# Fitting a minibinder to an anti-sigma regulatory factor

The surface we are covering has two parts: a helix, and beside it a stretch of strand whose backbone is open to hydrogen bonding. It belongs to an anti-sigma regulatory factor (Ser/Thr protein kinase) from Actinomadura, and our 64-residue minibinder meets it with a helix and strands of its own.

The target, possibly one domain of the full protein: MYEIHNDERFPHYRKLLLALEQTRPDRAAVLTRHVLAELNLPYEVAQRAEQFAYELLLNAYQHTTGVDLASVGDGPLPRHVRLEVGTVDLPDRTYVRVAVYDQGDPRDFQWSSARRGLTFIRGYAPHYGCEAASPYGKVVWAQI

The starting binder: MVKFKMENPSDSPLDKAIKSILENAAKELDEKGIKDDDIKVVIEIEDNGGKSSSKKVRIYLEKN

Predicted structure:
Amino acid sequence: MYEIHNDERFPHYRKLLLALEQTRPDRAAVLTRHVLAELNLPYEVAQRAEQFAYELLLNAYQHTTGVDLASVGDGPLPRHVRLEVGTVDLPDRTYVRVAVYDQGDPRDFQWSSARRGLTFIRGYAPHYGCEAASPYGKVVWAQI
Amino acid sequence: MVKFKMENPSDSPLDKAIKSILENAAKELDEKGIKDDDIKVVIEIEDNGGKSSSKKVRIYLEKN
Repeated sequence: MYEIHNDERFPHYRKLLLALEQTRPDRAAVLTRHVLAELNLPYEVAQRAEQFAYELLLNAYQHTTGVDLASVGDGPLPRHVRLEVGTVDLPDRTYVRVAVYDQGDPRDFQWSSARRGLTFIRGYAPHYGCEAASPYGKVVWAQI
Repeated sequence: MVKFKMENPSDSPLDKAIKSILENAAKELDEKGIKDDDIKVVIEIEDNGGKSSSKKVRIYLEKN
């Protein structure tokens, strides 16, 4: 557990709205938008969160420290990729948080322009990051 | 057609809201031609009062 501030991850949501495991990015994005529609948020926020879910999941599945995209549709992956969507209260306002957990090493993760979808997140998310996630892996997240 | 099945369904307002969200999402997935996947959905909701609840939902393609 860590303290809440502008550029760190708060692990406890105000509300955790959606958690998906082993879900393809396009399905996860649709579910994210529909879940957020129940919150009476500005439409742009739901659209951005939908895109964040898509891009973060696509990165997790394509960032291939052991993820095999060919097996996603046919059976259980030996590794878990988990999406969480929820709300987080920070001192200035409530944010929508989109977070993807996988078993990759956070030291191998880069927000660099070589990953075009991550460039989108950097351009539109006031807060984003990547940290180690217990017990073994990482979380990559964005808030809007 | 994309369908869903909720574990331990009830008539609670929470379960009705989850059902509505999933039905709307399933309709959109159907319209986009997204088929042939089992989607394992876990909806976890934490209350402002510190209590949480969760529902496991399976979304699957139902053959006509």

Every structure and binding outcome here comes from prediction, and none from measurement.

At the start, the binder's first helix lies along target V30, L31, H34 and V35, while its second strand runs beside target L16 to L20. At each step, a script makes replacements in the binder, and we compare the result with the incumbent, the best design so far.

## Step 1: L29Q/D37F

L29Q/D37F gives a large predicted loss. Helix residue L29 rests against target R27 and V30, while D37, in the second strand, has no steady partner. The variant cannot be placed reliably. Polar glutamine may suit the valine poorly, but we cannot separate that from the new ring.

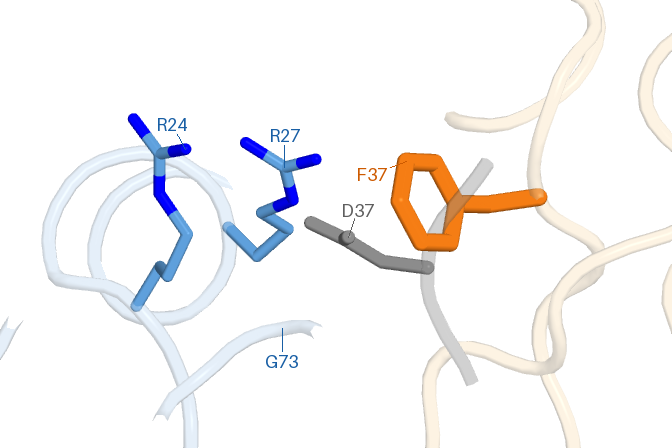
D37F near target R24, R27 and G73, overlaid on the earlier pose, with the old side chain gray, the new one orange and target residues blue. These views use one predicted model apiece and draw its polar contacts as dashes; the description keeps to bonds found in a majority of the models.

## Step 2: L29R/E46Y

With L29R/E46Y, the design is inferior by the score, and its position is uncertain. Arginine would bring positive charge beside target R27, a plausible cost. Strand residue E46 only grazes target Y13 to L16, so the tyrosine's role is hard to judge.

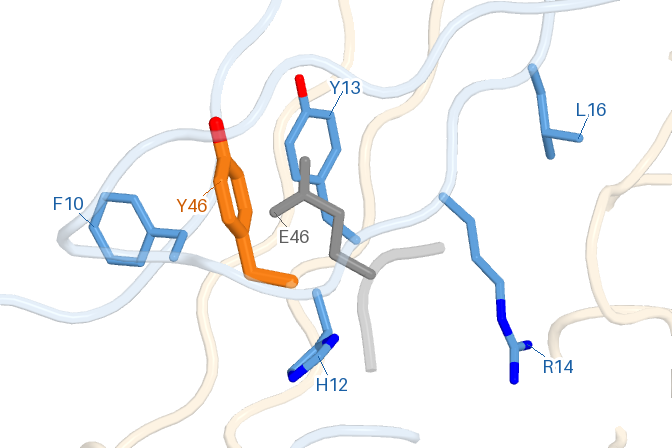
E46Y with target F10, H12, Y13, R14 and L16.

## Step 3: K5E/A25I

K5E/A25I is far inferior by the score. K5, in the first strand, makes no lasting target contact, but helix residue A25 nestles against target L31 and H34. No dependable pose emerges. Isoleucine may be too large here, although the charge reversal could also matter.

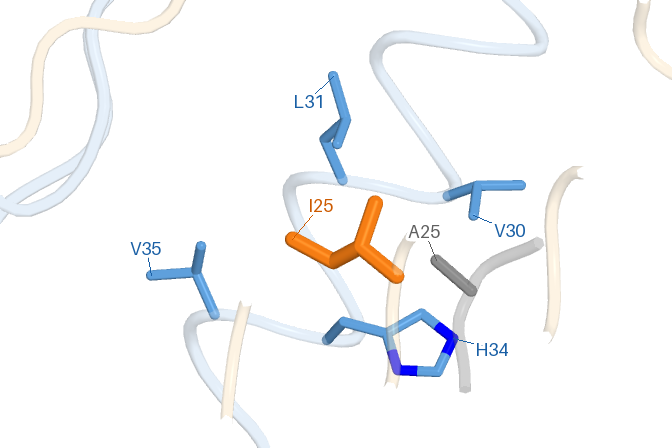
A25I among target V30, L31, H34 and V35.

## Step 4: A25L

A25L alone brings a large predicted loss. The model no longer settles on a placement, and this time one replacement is responsible. Leucine is hydrophobic like alanine, so the likely trouble is its reach: the space against target L31 and H34 seems shallow.

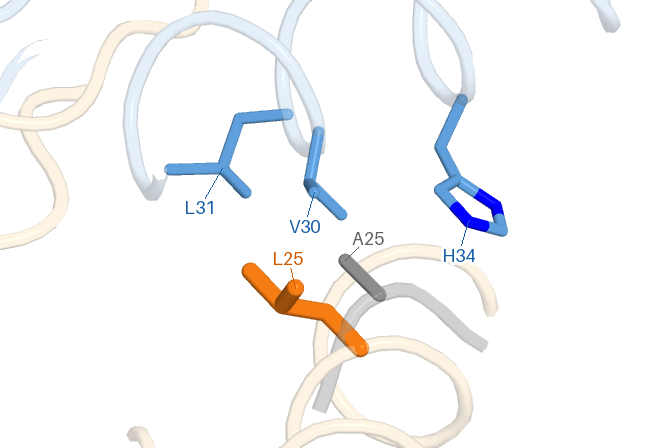
A25L overlaid on the earlier pose, beside target V30, L31 and H34.

## Step 5: E28Y/I45F

E28Y/I45F scores far below the incumbent. Look at what helix residue E28 does: it leans on target V30, forms a salt bridge with R33 and hydrogen-bonds to H34. Tyrosine cannot supply that charge. Strand residue I45 only brushes target L16, and with the variant's pose unresolved, we cannot apportion the loss.

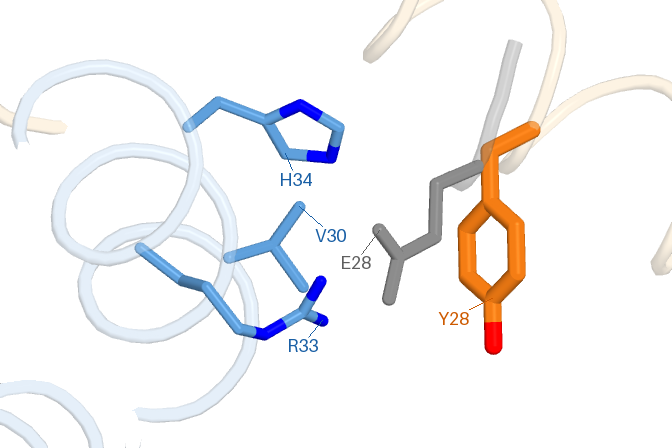
E28Y overlaid on the earlier pose, facing target V30, R33 and H34.

## Step 6: V42I/N48P

For V42I/N48P, the result is a predicted loss. V42 pairs backbone to backbone with target A19, a bond isoleucine could in principle keep. Loop residue N48 touches target R14, and proline would restrict that loop's shape. There is no trustworthy pose to test either idea.

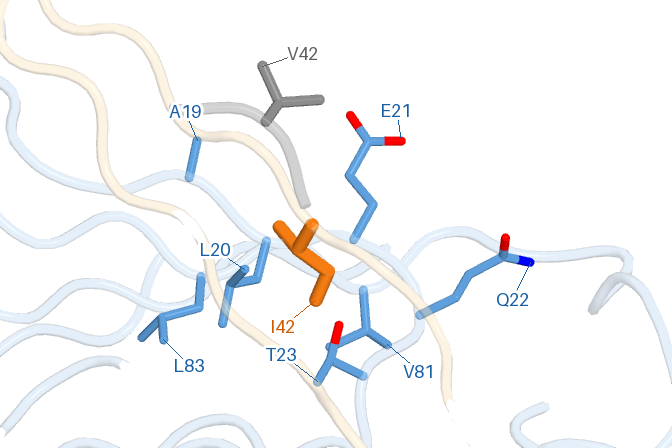
V42I overlaid on the earlier pose, near target A19 to T23.

## Step 7: L22D/I45K

L22D/I45K proves far inferior by the score. Helix residue L22 just reaches target L31, and I45 just reaches target L16, yet the variant has no clear placement. Such faint contacts explain little. Perhaps exchanging hydrophobic side chains for charges disturbs the binder's own fold.

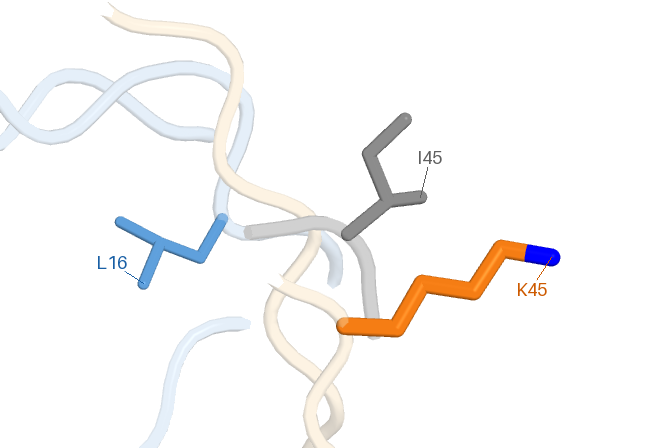
I45K overlaid on the earlier pose, next to target L16.

## Step 8: I45V/N48A

A large predicted loss follows I45V/N48A. Both side chains shrink, which could weaken I45's light touch on target L16 and N48's contact with target R14. The pose becomes unreliable, and those modest contacts hardly account for so large a drop.

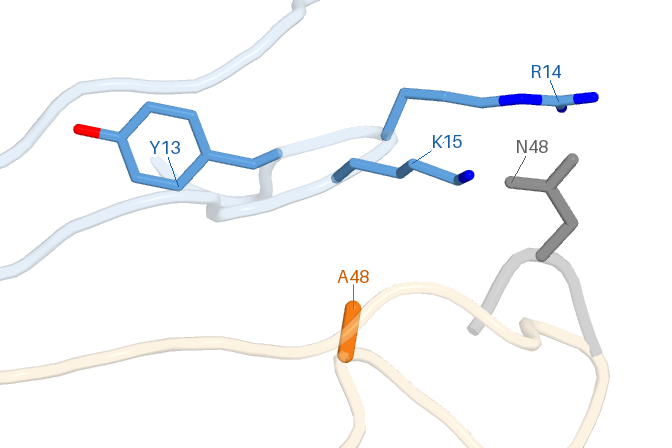
N48A overlaid on the earlier pose, by target Y13, R14 and K15.

## Step 9: A25V/V41A

A25V/V41A is superior by the score and becomes the incumbent. V25 keeps alanine's contacts with target L31 and H34. In the strand, V41 pressed against target L20, whereas A41 only skims L18 to L20. The binder shifts, bringing its I39 against target T23 and its E44 into a backbone hydrogen bond with target L17.

Valine may fill a space that leucine overfills, while the smaller residue at 41 may let the strand settle. Neither replacement is tested alone, so the credit belongs to the pair.

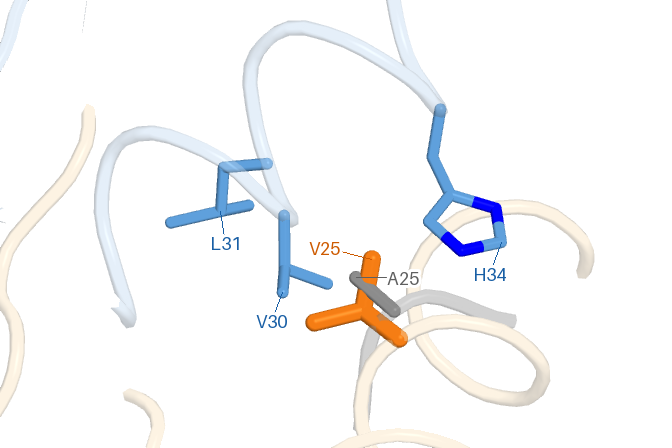
A25V with target V30, L31 and H34.

## Step 10: K32M/I45Y

K32M/I45Y produces a large predicted loss. In the new incumbent, helix residue K32 lies against target V30, and I45 has no steady target contact. Methionine looks reasonable beside valine, yet the variant cannot be positioned with confidence. The contacts leave this unexplained.

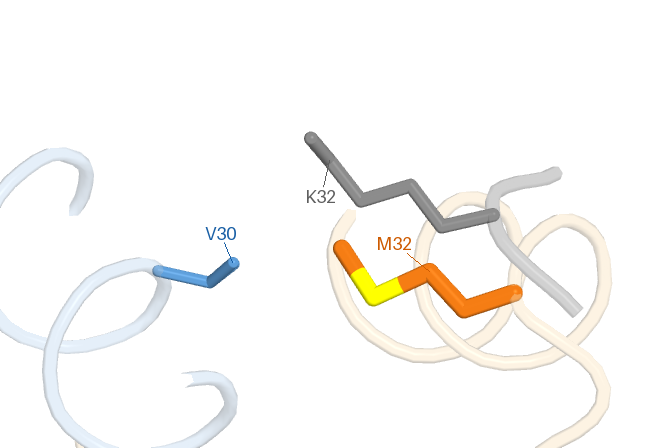
K32M overlaid on the earlier pose, beside target V30.

## Step 11: E28V/I34V

E28V/I34V falls far below the incumbent by the score. Valine at 28 can form neither the salt bridge to target R33 nor the hydrogen bond to H34. Valine at 34 shortens a loop side chain that rests on target R27. Either could contribute, and no reliable pose remains.

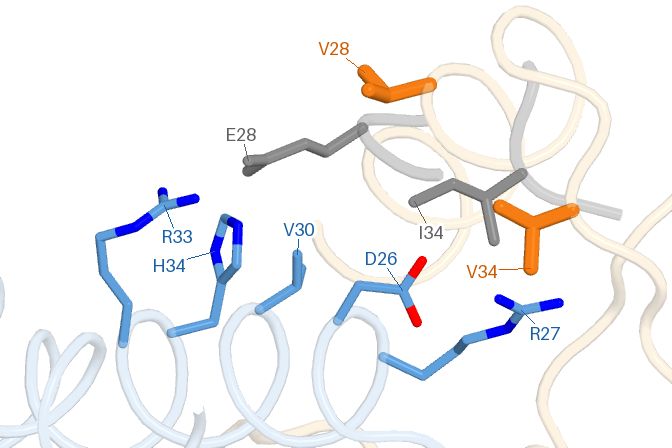
E28V and I34V overlaid on the earlier pose, with target R27, V30, R33 and H34.

## Step 12: V42M

V42M by itself is inferior by the score. The backbone bond to target A19 survives, but the pose moves, with binder L14 meeting target F10 and binder A17 meeting R9 and F10. Notice that added contacts need not improve a design. This position may prefer valine's compact, strand-favoring shape.

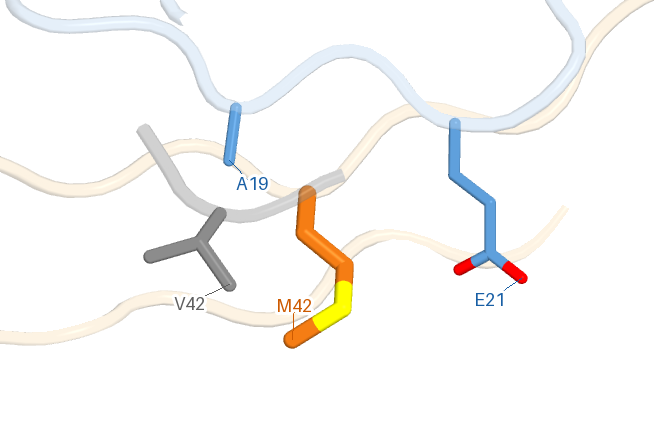
V42M near target A19 and E21, with the old binder overlaid on the new pose.

## Step 13: E28H/I34Y

With E28H/I34Y we see a large predicted loss, and the placement is again uncertain. Histidine can hydrogen-bond but offers target R33 no negative charge, while tyrosine puts a bulky ring where I34 meets target R27. Every variant lacking E28 fares badly, which suggests the acid matters, though each carries a second replacement.

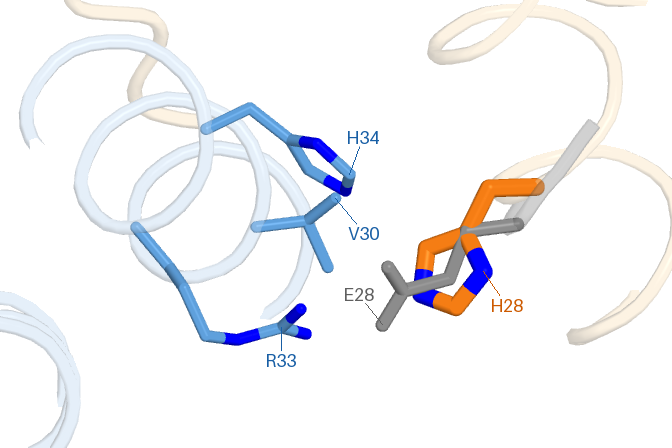
E28H overlaid on the earlier pose, with target V30, R33 and H34.

## Step 14: I43M

I43M is far inferior by the score. Strand residue I43 lightly touches target L17, L18 and V35, whereas methionine sits firmly against L18, and the pose shifts. A firmer local contact thus accompanies a poorer design. Perhaps the branched isoleucine holds the strand in a better position.

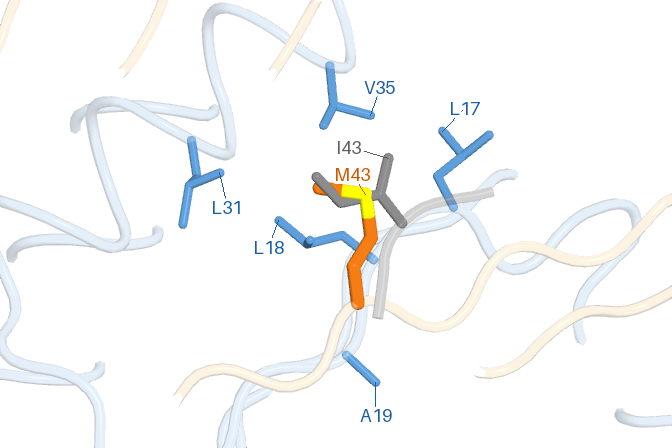
I43M among target L17, L18, A19, L31 and V35.

## Step 15: K35R/E46F

K35R/E46F is probably a predicted loss, though the call is uncertain. Loop residue K35 has a backbone hydrogen bond to target R27, while R35 holds no steady contact. E46 lies along target K15 and forms a salt bridge with it. F46 touches target D7 and K15 but gives up that charge pair, so lost polar contacts may outweigh the added packing.

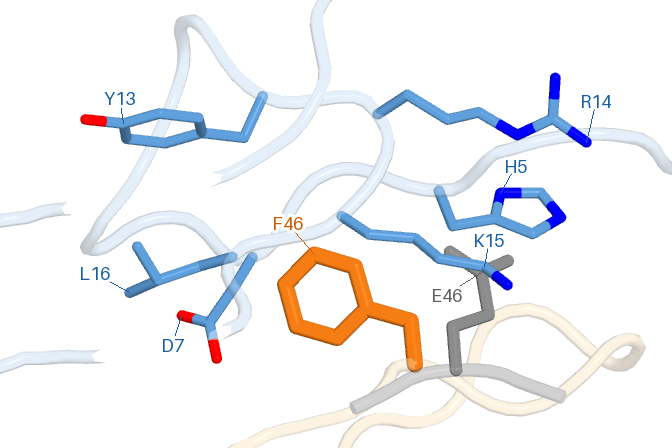
E46F near target D7, Y13, R14 and K15, with the old binder overlaid on the new pose.

## Step 16: I21R/V25N

The score puts I21R/V25N far below the incumbent. In the binder's helix, I21 lies against target H34, V35 and E38, and V25 against L31 and H34. Arginine might seem a partner for E38, but no convincing pose appears. Polar groups probably sit poorly against the leucine and valine of this patch.

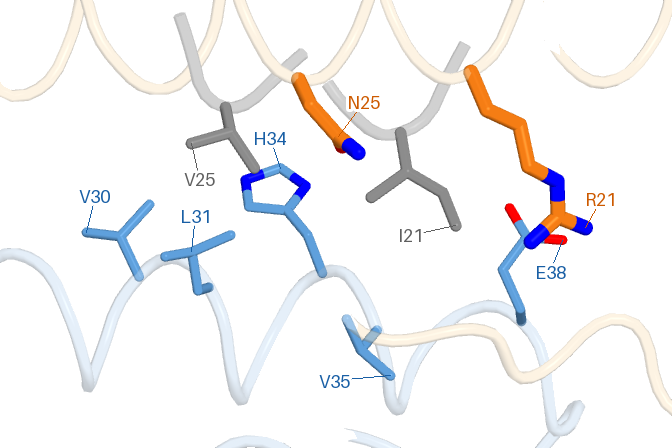
I21R and V25N overlaid on the earlier pose, along target L31, H34, V35 and E38.

## Step 17: I34K/I59M

I34K/I59M leads to a large predicted loss. Lysine replaces the isoleucine resting on target R27, inviting repulsion between like charges. Methionine alters the third strand's contact with target L31. Without a dependable pose, both remain suspects.

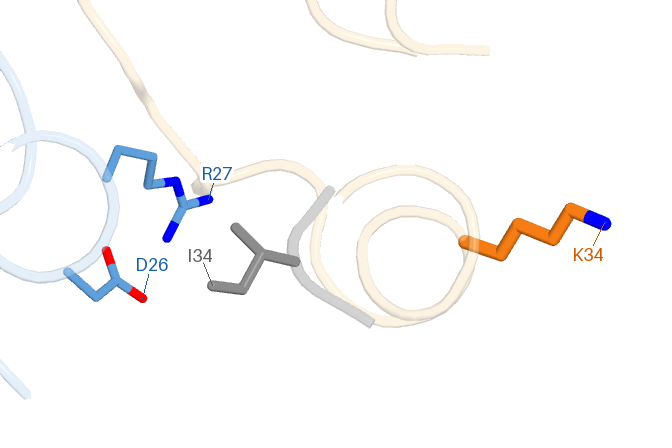
I34K overlaid on the earlier pose, near target D26 and R27.

## Step 18: K40E

K40E delivers a predicted gain, and we carry it forward. Lysine and glutamate alike only graze target A19, L20 and E21 from the second strand. The differences lie elsewhere: binder D37 gains a salt bridge with target R24, and binder A41 now rests on L20. The benefit appears indirect, since the local contacts do not explain it.

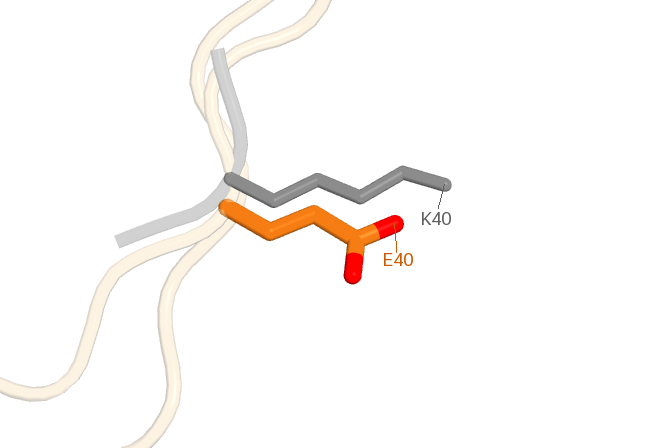
K40E, with no target residue close enough to be drawn.

## Step 19: I21V/N48F

I21V/N48F is superior by the score and takes over as incumbent. The smaller V21 keeps the contacts with target H34, V35 and E38. N48 has no steady partner by this stage, whereas F48 lies against target H5, N6, Y13 and R14. A broad ring suits such aromatic and long side chains, making it a plausible source of the gain, but V21 may contribute too.

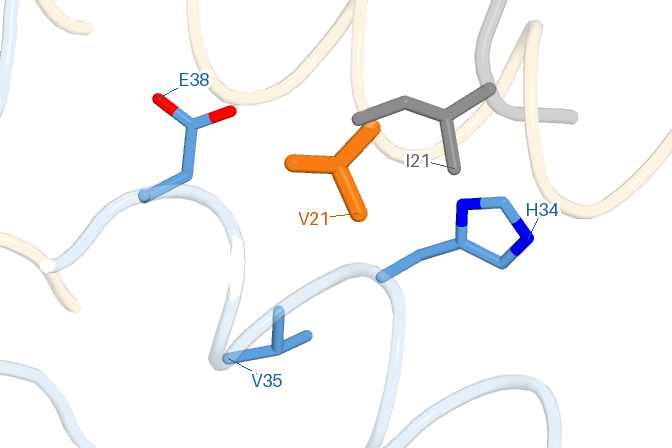
I21V beside target H34, V35 and E38.

## The final design

The best design overall carries I21V/A25V/K40E/V41A/N48F. It is far superior to the start by the score, and its interface is predicted with confidence.

Its sequence: MVKFKMENPSDSPLDKAIKSVLENVAKELDEKGIKDDDIEAVIEIEDFGGKSSSKKVRIYLEKN

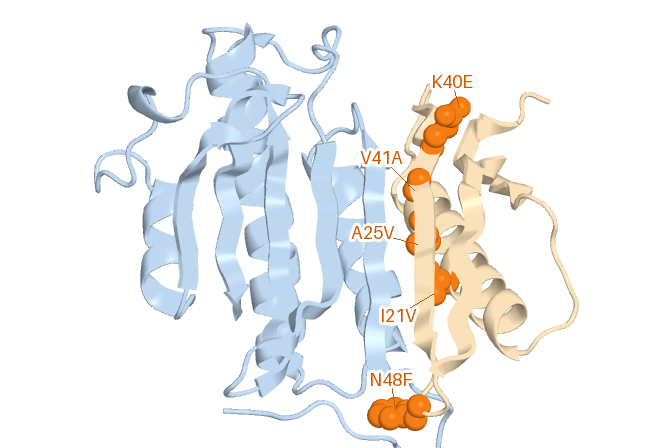
The final complex, with the target pale blue, the binder pale orange and side chains that differ from the start as orange spheres.

## What this target wants from a binder

Along the target's helix, the predictions favor compact hydrophobic side chains: binder V21 and V25 against the patch of L31, H34 and V35, supported by L29 on target V30 and I59 on target L31. They favor keeping an acid at binder 28 for target R33 and H34. Around target R27, the final design uses hydrophobic I34 and I39 and a salt bridge from D37.

Along the target's strand, they favor backbone pairing, from binder V42 to target A19, E44 to L17, and E46 to R14 and K15. Valine at binder 42 and isoleucine at 43 both outscore methionine, and glutamate at 40 outscores lysine. Alanine at 41 and phenylalanine at 48 each arrive in a favorable pair. The latter joins binder L14, A17, I45 and D47 around target Y13.

The clearest things to avoid are leucine at binder 25 and methionine at 42 or 43, each tested alone. More tentatively, from paired replacements, the predictions disfavor removing E28, replacing I45, making 21 and 25 polar, or putting positive charge at 29 or 34, beside target R27.